Scientist: The target is a bacterial DUF4258 domain-containing protein: MGPGDGMKVEFTNNALARMLDRGIRESEIQAALDAPDYLGPSFEKRWLARKQVDTRTLEVIFWRHRAHTQVITAYWQEPSA

The starting antibody Fv, with heavy (HC) and light (LC) chains each numbered sequentially, is: VH: QVQLVQSGAEVKKPGSSVKVSCKASGGSISLAINSWVRQAPGQGLEWMGWIFPILEMTNYAQKFQGRVIITADESSNTAYMELNSLKSEDTAVYYCAKDPEVDPNNPPKEKTHAEAIWGQGTMVTVSS VL: DIVLTQTPLSLPVSLGDQASISCRSSQSLVDSNGNNLLHWYLQKPGQSPKLLIYKASNRDSGVPDRFSGSGSGTDFTLKISRVEAEDLGVYFCSQTLRGMRATFGAGTKLELK

Here is the predicted structure of the unmutated complex.
């Protein structure tokens, strides 16, 4: 990884709890933020990054200003029932 | 009508650096992926990286890690690509490309990067 | 990584001929919405690439109807029903399924016999 790896990423207590509950590693969050397959706005001026991780799709909801990123939550996209 | 105008051709010596500019008009660079792609003479197209300026997020191809820096100046609506430690193999036409803008106040419609607008290209020649 | 293989690499034609160019992907290019994220570009000499077909079969604005794209998954075809002089140049297929970035085939040069 190059100069883009300098982004500072912080996690809310809620995000850390969700990552633990959902088996999401910090490295997977970082990968989605560094090299997303999709970036777009989310609810309330937040942003969505999406990345395929093995057989699952990770979605990360974050807030960002300048070089600071705060992960609000993350989840695996549910498969169709 | 979005247009991208790039800086002029450059001739460089090995070991030096080049910084190519890409000024957008008719649309903002801030809410869009701005990409850099190069084409060596007689060769195909090679993606170098992108910047999403409003989030100050960048992504670089592994081949260029440590040598490429992509930046944006939102006030001048201009993206930049700097390539350091130039070699003769870096002789190429360098293109910028700008995706359609994302609207943060309306949920984005699905967009494709194929709808990017391309600059005219900048020839960079590296000769020993 | 996704590899795109174009055939042929050179396609000599006479004006008025039909031309057909193939692009094969090492992986399926179908996204979660069922769209094929495979696109076709024409690069004329001295110019930047111009989009012709997006999502396998959709003509970009202003592209003549003599251009048509087809295929799905891993196998894609671009056809030109009657080649005109302005159609000469290099055709690239491109995919945008991963990484918010494009990768490209090696190109097919459409040229006069």
């Amino acid at each position: 990884m190059g100069p883009g790896d300098g982004m500072k990423v912080e996690f809310t207590n809620n995000a850390l709890a969700r990552m633990l509950d959902r088996g999401i590693r910090e490295s997977e969050i970082q990968a989605a933020l560094d090299a997303p397959d999709y970036l777009g706005p989310s609810f309330e001026k937040r942003w969505l990054a999406r990345k395929q991780v093995d057989t699952r799709t990770l979605e990360v909801i974050f807030w960002r200003h300048r070089a600071h990123t705060q992960v609000i939550t993350a989840y695996w996209q549910e498969p169709s029932a | 009508q979005v247009q991208l105008v790039q800086s002029g051709a450059e001739v460089k010596k090995p070991g030096s650096s080049v910084k190519v500019s890409c000024k957008a008009s008719g649309g903002s660079i801030s809410l869009a992926i701005n990409s850099w792609v190069r084409q060596a003479p007689g060769q195909g197209l090679e993606w170098m990286g992108w910047i999403f300026p409003i989030l100050e997020m960048t992504n670089y191809a592994q081949k260029f890690q440590g040598r490429v820096i992509i930046t944006a100046d939102e006030s001048s609506n201009t993206a930049y690509m700097e390539l350091n430690s130039l070699k003769s193999e870096d002789t190429a036409v360098y293109y910028c490309a700008k995706d359609p803008e994302v609207d943060p106040n309306n949920p984005p419609k699905e967009k494709t990067h194929a709808e990017a607008i391309w600059g005219q290209g900048t020839m960079v020649t590296v000769s020993s | 990584d996704i590899v795109l293989t174009q055939t042929p690499l050179s396609l000599p034609v006479s004006l008025g001929d039909q031309a057909s160019i193939s692009c094969r992907s090492s992986q399926s290019l179908v996204d979660s919405n069922g769209n094929n994220l495979l696109h076709w570009y024409l690069q004329k000499p001295g110019q930047s690439p111009k989009l012709l077909i997006y999502k396998a079969s959709n003509r970009d604005s202003g592209v003549p109807d003599r251009f048509s794209g087809s295929g799905s998954g891993t196998d894609f075809t671009l056809k030109i029903s009657r080649v005109e002089a302005e159609d000469l140049g290099v055709y690239f297929c491109s995919q945008t399924l991963r990484g918010m970035r494009a990768t490209f085939g090696a190109g097919t040069k459409l040229e006069l016999k």

Every structure and outcome here is a computed view of the interface, not a laboratory measurement.

The first step swaps HC leucine 55 to glutamate. The leucine rests against the target's Trp47, Phe62 and Arg64, and its backbone hydrogen-bonds to Arg64. Tell me plainly whether that helps or harms binding.

Colleague: It harms predicted binding badly, leaving no reliable pose. A charge probably suits this largely aromatic patch poorly, even beside an arginine. The starting design remains the parent, our best so far.

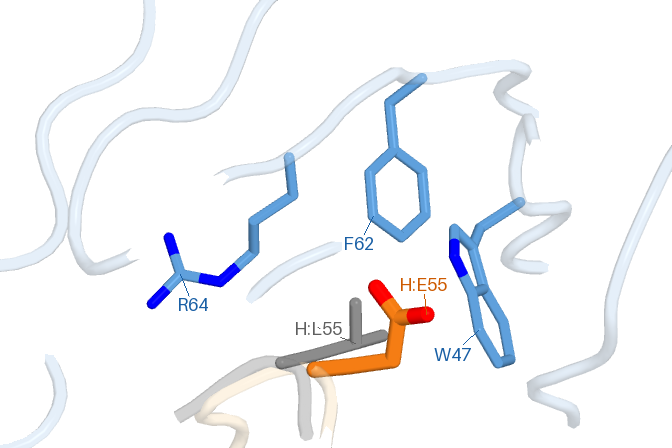
HC leucine 55 to glutamate, overlaid on the parent's pose by target Trp47, Phe62 and Arg64, with the old side chain gray, the new orange and the target's residues blue. These views use one predicted model apiece and draw its polar contacts as dashes; the text counts only contacts that most of the models share.

Scientist: Next come HC phenylalanine 52 to tryptophan, HC proline 108 to tyrosine and LC methionine 100 to isoleucine. On the target, the phenylalanine touches Leu39 and Trp47, the proline Pro41, and the methionine Pro36 through Leu39. Does binding rise?

Colleague: No, it is predicted to fall steeply, with no dependable pose. Larger rings or added branching may crowd the interface, but no single swap can be blamed.

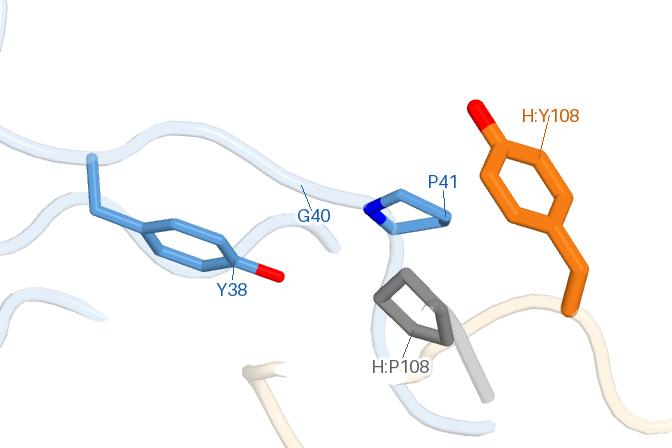
HC proline 108 to tyrosine, near target Tyr38, Gly40 and Pro41.

Scientist: Could HC leucine 55 to serine, at the target's Trp47, Phe62 and Arg64, boost binding?

Colleague: No, it likely reduces binding greatly, and the predicted placement is uncertain. Serine is uncharged, so losing leucine's hydrophobic bulk seems damaging in itself.

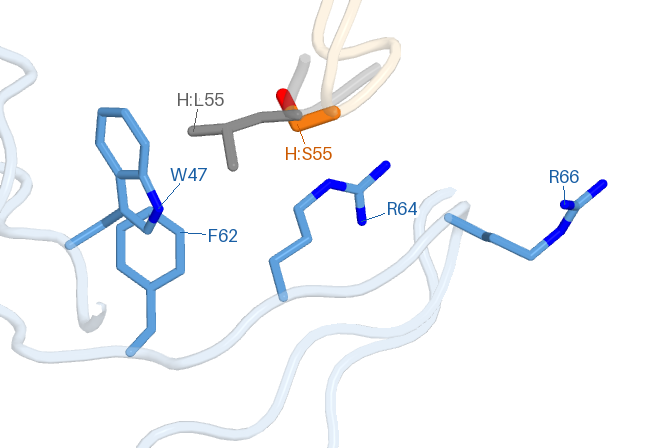
HC leucine 55 to serine, overlaid on the parent's pose by target Trp47, Phe62 and Arg64.

Scientist: Take HC valine 102 to isoleucine, HC asparagine 105 to tyrosine and LC arginine 98 to leucine. The originals respectively touch target Pro41, hydrogen-bond to Lys45 and lean on Gln52. Help or harm?

Colleague: Harm, and a lot, in the prediction. No trustworthy pose emerges, so crowding and a lost hydrogen bond are only guesses.

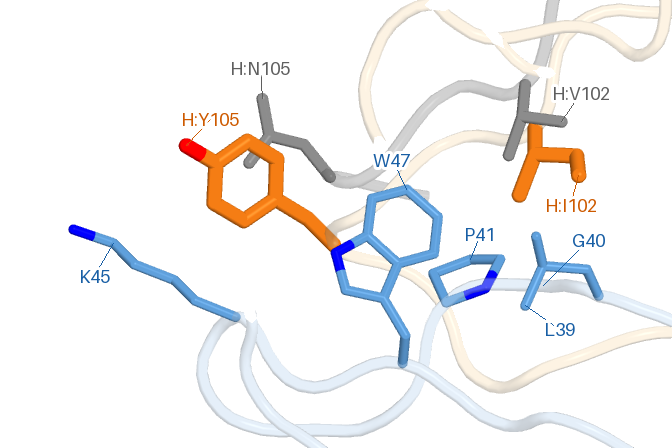
HC valine 102 to isoleucine and asparagine 105 to tyrosine, near target Pro41, Lys45 and Trp47.

Scientist: Now HC glutamate 56 to serine and LC glycine 99 to aspartate. Their backbones hydrogen-bond to target Arg64 and Asp37 respectively, and the glutamate touches Arg66. Does binding rise?

Colleague: No, predicted binding stays about flat, so the parent stands. Both backbone bonds survive, the Arg66 contact goes, and LC Ser32 gains target Thr57 and Gln77. LC Asp99 forms a salt bridge with target Lys51 but sits near the negative Asp37, so gains and costs may cancel.

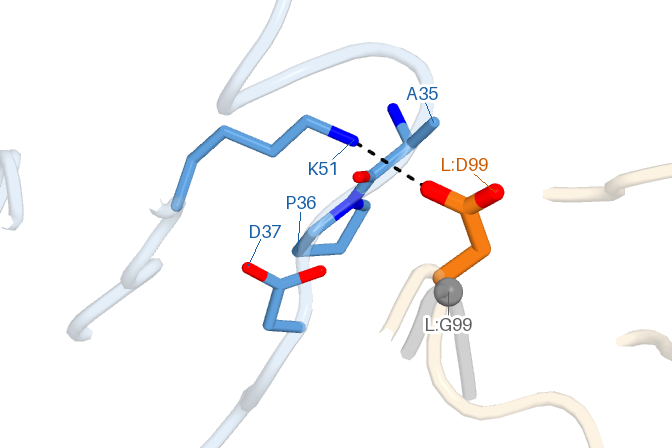
LC glycine 99 to aspartate, near target Asp37 and Lys51.

Scientist: LC Met100 lies along target Pro36, Asp37, Tyr38 and Leu39. Could swapping methionine 100 to serine boost binding?

Colleague: No, expected binding drops sharply, with no convincing pose. Serine is probably too short and polar to cover that stretch.

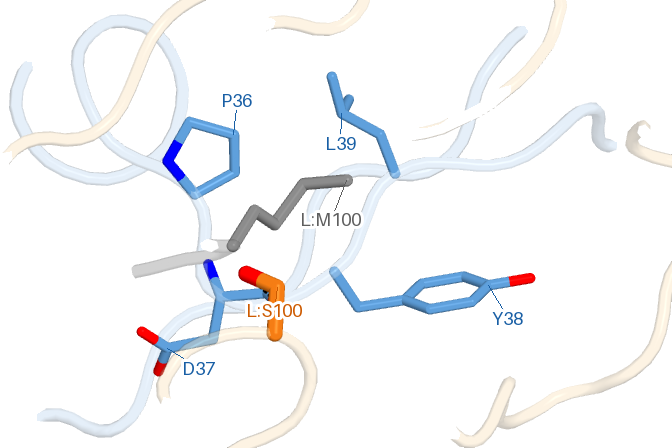
LC methionine 100 to serine, beside target Pro36 through Leu39.

Scientist: Consider HC phenylalanine 52 to leucine, leucine 55 to threonine and asparagine 106 to threonine. The first two cover the patch around target Trp47, while the asparagine just grazes Pro41. Do these help or harm?

Colleague: They harm modelled binding severely, and the pose is unresolved. Thinner hydrophobic cover over Trp47 is a plausible cause, though the swaps can't be separated.

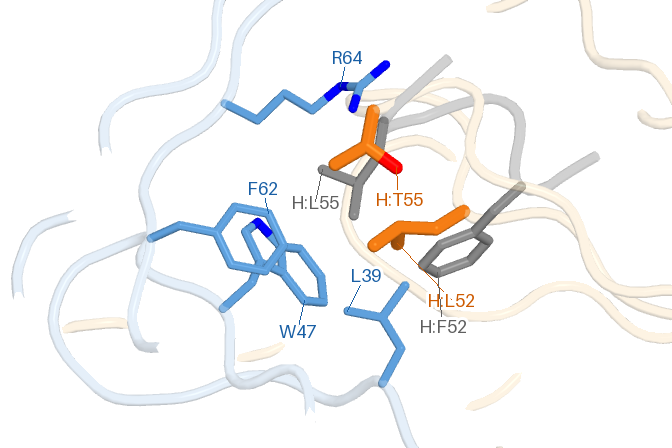
HC leucine 55 to threonine and phenylalanine 52 to leucine, near target Leu39, Trp47, Phe62 and Arg64.

Scientist: Does binding rise after LC threonine 96 to alanine? That threonine has no lasting contact with the target.

Colleague: Yes, predicted binding rises, and this becomes the parent. The alanine makes no lasting contact either, and LC Met100 loses its contact with target Tyr38, so the contacts don't explain the gain.

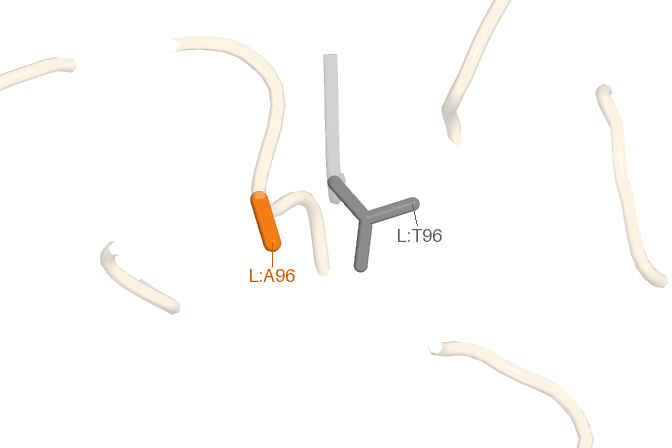
LC threonine 96 to alanine, with no target residue close enough to draw.

Scientist: Could HC leucine 55 to valine with LC valine 30 to leucine boost binding? The HC site meets the target's Trp47 patch, while the LC site has no regular partner.

Colleague: No, computed binding is much weaker, with no credible pose. Valine is hydrophobic but may lack leucine's reach, although the LC swap could contribute.

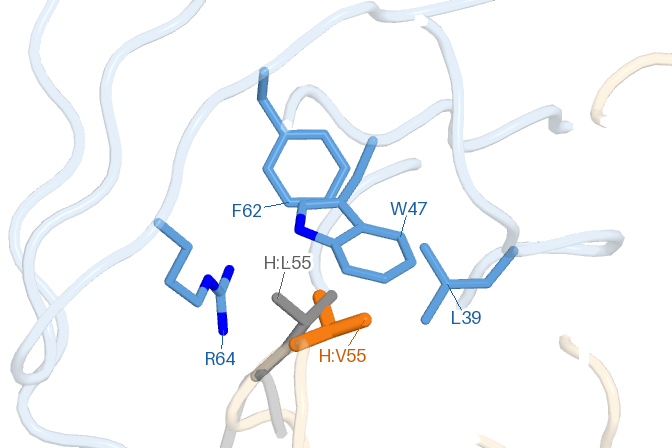
HC leucine 55 to valine, near target Leu39, Trp47, Phe62 and Arg64.

Scientist: Next are HC lysine 111 to glutamate and alanine 114 to valine. Neither original consistently touches the target. Help or harm?

Colleague: They help predicted binding, and both join the parent. HC Glu111 settles against target Tyr38, while HC Val114 makes no steady contact. HC Trp50 gains target Leu39, and HC Pro107 gains Pro41 and Ser42, suggesting that the pair seats the third HC loop better.

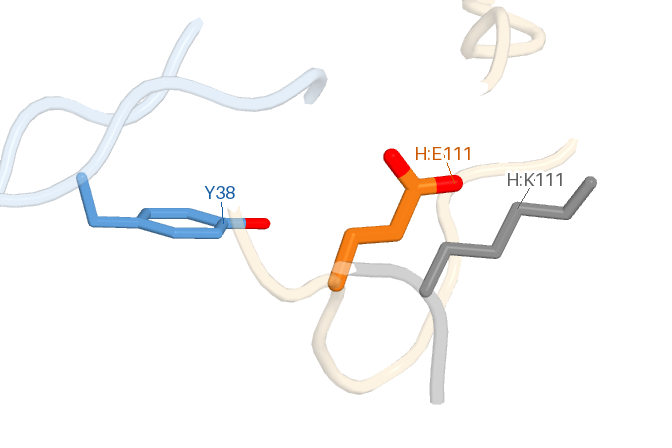
HC lysine 111 to glutamate by target Tyr38, with the old binder overlaid on the new pose.

Scientist: Now HC threonine 112 to isoleucine, LC aspartate 60 to alanine and LC glycine 99 to serine. Only the glycine has a steady contact, its backbone bond to target Asp37. Does binding rise?

Colleague: Yes, it rises in the prediction, and all three carry forward. LC Ser99 keeps that bond, touches target Ala35 and hydrogen-bonds to Lys51. HC Ile112 brushes target Tyr38, and LC Ala60 stays out of contact. Elsewhere, LC Arg98 hydrogen-bonds to target Gln52 and HC Asn105 rests on Lys45, while HC Pro107 leaves Pro41. Serine may engage Lys51 without aspartate's repulsion from Asp37, but its share isn't isolated.

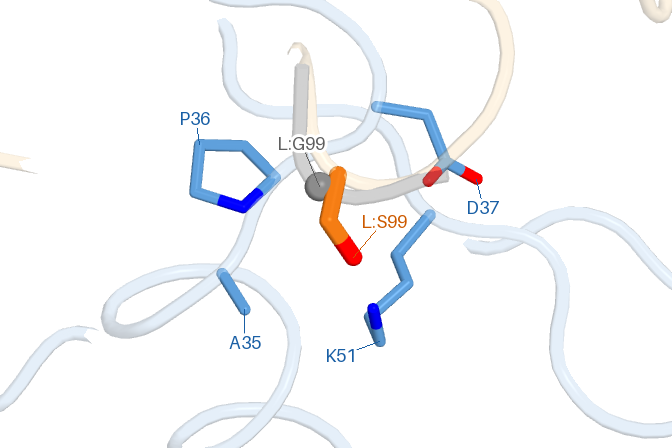
LC glycine 99 to serine, near target Ala35, Asp37 and Lys51.

Scientist: Could reverting HC glutamate 111 to lysine, HC isoleucine 112 to threonine and LC serine 99 to glycine boost binding? In this parent, the glutamate touches target Tyr38 and forms a salt bridge with Arg50, and the others sit as you just described.

Colleague: No, modelled binding drops heavily, so the parent stays. Both HC positions disengage, LC Gly99 keeps only a backbone bond with target Asp37, and LC Asn33 loses Gln77, though HC Trp50 gains Pro36. Losing the partners of target Arg50 and Lys51 probably matters.

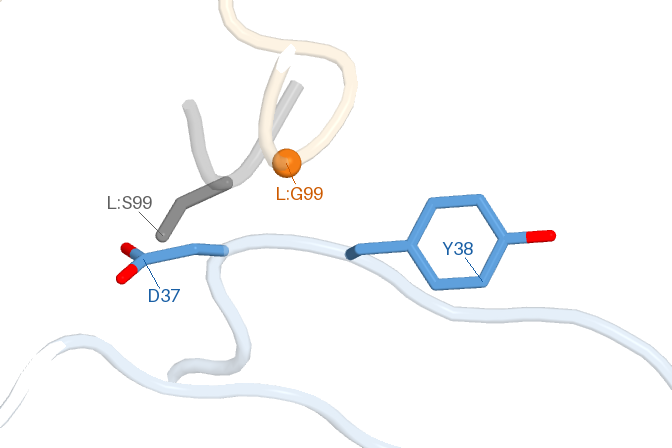
LC serine 99 to glycine by target Asp37 and Tyr38, with the old binder overlaid on the new pose.

Scientist: Take HC proline 104 to glutamate, HC asparagine 106 to leucine and LC serine 32 to asparagine. The proline touches target Trp47 and bonds backbone to backbone with Lys45, as the asparagine does with Ser42. The serine touches target Thr57 and hydrogen-bonds to Gln77. Help or harm?

Colleague: Substantial predicted harm, with no clear pose. Those backbone bonds may need a loop shape that proline stiffens, but any of the swaps could be responsible.

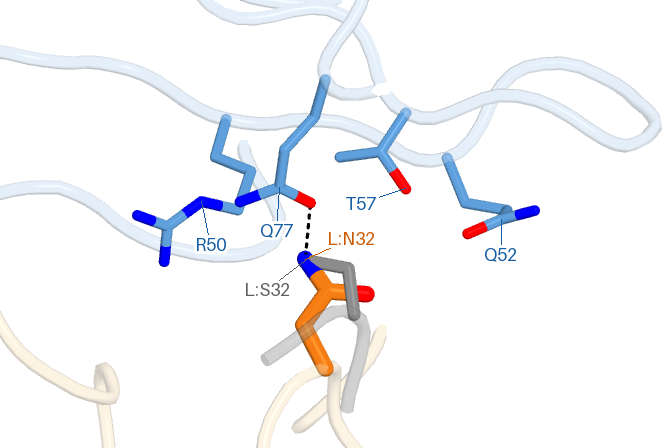
LC serine 32 to asparagine, near target Thr57 and Gln77.

Scientist: Does binding rise after HC proline 104 to leucine, HC proline 108 to glycine and LC serine 99 to aspartate? The prolines meet target Lys45, Trp47 and Pro41, and the serine meets Ala35, Asp37 and Lys51.

Colleague: No, computed binding falls a long way. The binder shifts, all three positions disengage, and the salt bridge to target Arg50 breaks. Aspartate was tolerated in step five, so I suspect the lost prolines loosen the loop.

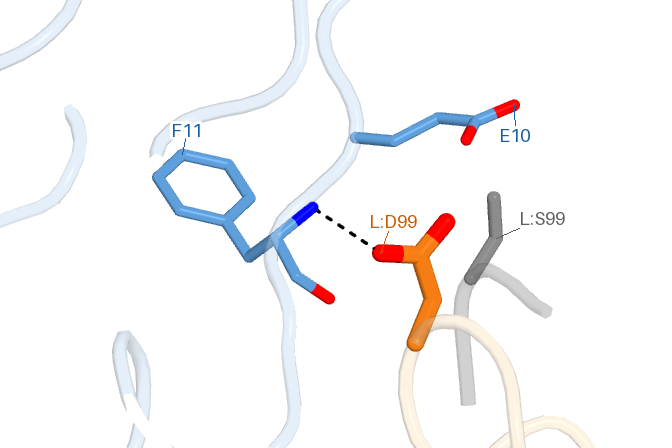
LC serine 99 to aspartate, with target Glu10 and Phe11 and the old binder overlaid on the new pose.

Scientist: Could HC leucine 55 to methionine with LC serine 99 to tryptophan boost binding? Here the leucine touches target Leu39, Trp47 and Arg64, and the serine Ala35, Asp37 and Lys51.

Colleague: No, predicted binding is far weaker. In a shifted pose, HC Met55 touches target Trp47, Phe62 and Arg64, and LC Trp99 lies along Tyr38 through Gly40, both without the earlier hydrogen bonds. HC Phe52 and Ile54 lose target Trp47. Tryptophan's bulk may displace the binder, though methionine could share the blame.

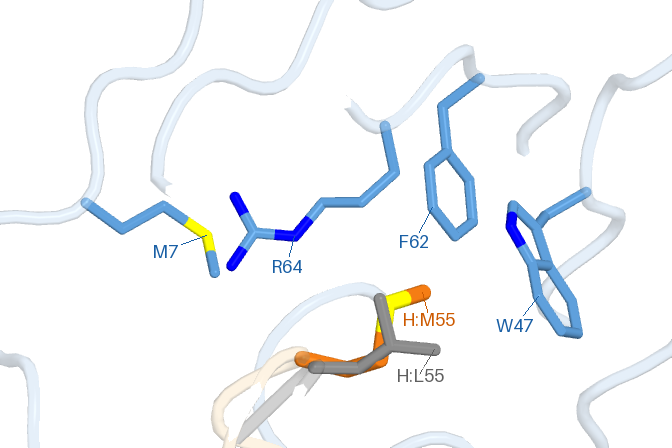
HC leucine 55 to methionine by target Trp47, Phe62 and Arg64, with the old binder overlaid on the new pose.

Scientist: Which design comes out best?

Colleague: The parent from step eleven, predicted to bind far better than the start, with a confidently modelled interface. It carries HC Glu111, Ile112 and Val114, and LC Ala60, Ala96 and Ser99: VH: QVQLVQSGAEVKKPGSSVKVSCKASGGSISLAINSWVRQAPGQGLEWMGWIFPILEMTNYAQKFQGRVIITADESSNTAYMELNSLKSEDTAVYYCAKDPEVDPNNPPKEEIHVEAIWGQGTMVTVSS VL: DIVLTQTPLSLPVSLGDQASISCRSSQSLVDSNGNNLLHWYLQKPGQSPKLLIYKASNRASGVPDRFSGSGSGTDFTLKISRVEAEDLGVYFCSQALRSMRATFGAGTKLELK

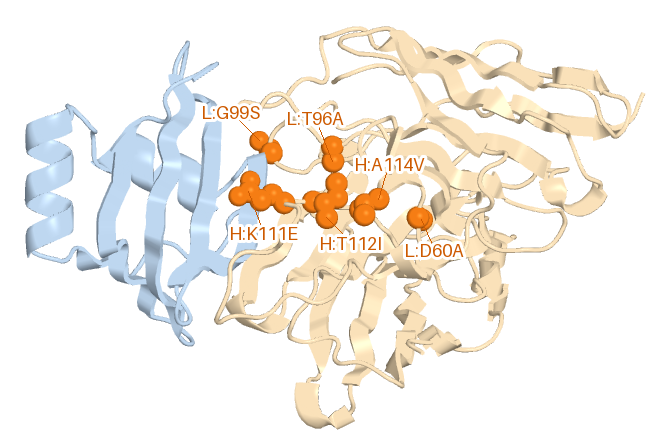
The final complex, with the target pale blue, the binder pale orange and the changed side chains as orange spheres.

Scientist: So what does this target want?

Colleague: The predictions favor hydrophobic cover over its Leu39 and Trp47 from HC Phe52 and especially HC Leu55, plus the long, nonpolar LC Met100 along its Pro36 through Leu39. They favor keeping HC Pro104 and Pro108, in a loop whose backbone pairs with target Ser42, Glu44 and Lys45. An acid at HC 111 for target Arg50 and a small hydroxyl at LC 99 for Lys51 also look useful, though, as with the prolines, the evidence comes from combined swaps.

They argue against charged or small polar residues at HC 55 and serine at LC 100. More tentatively, they disfavor bulk at LC 99 and replacing those loop prolines.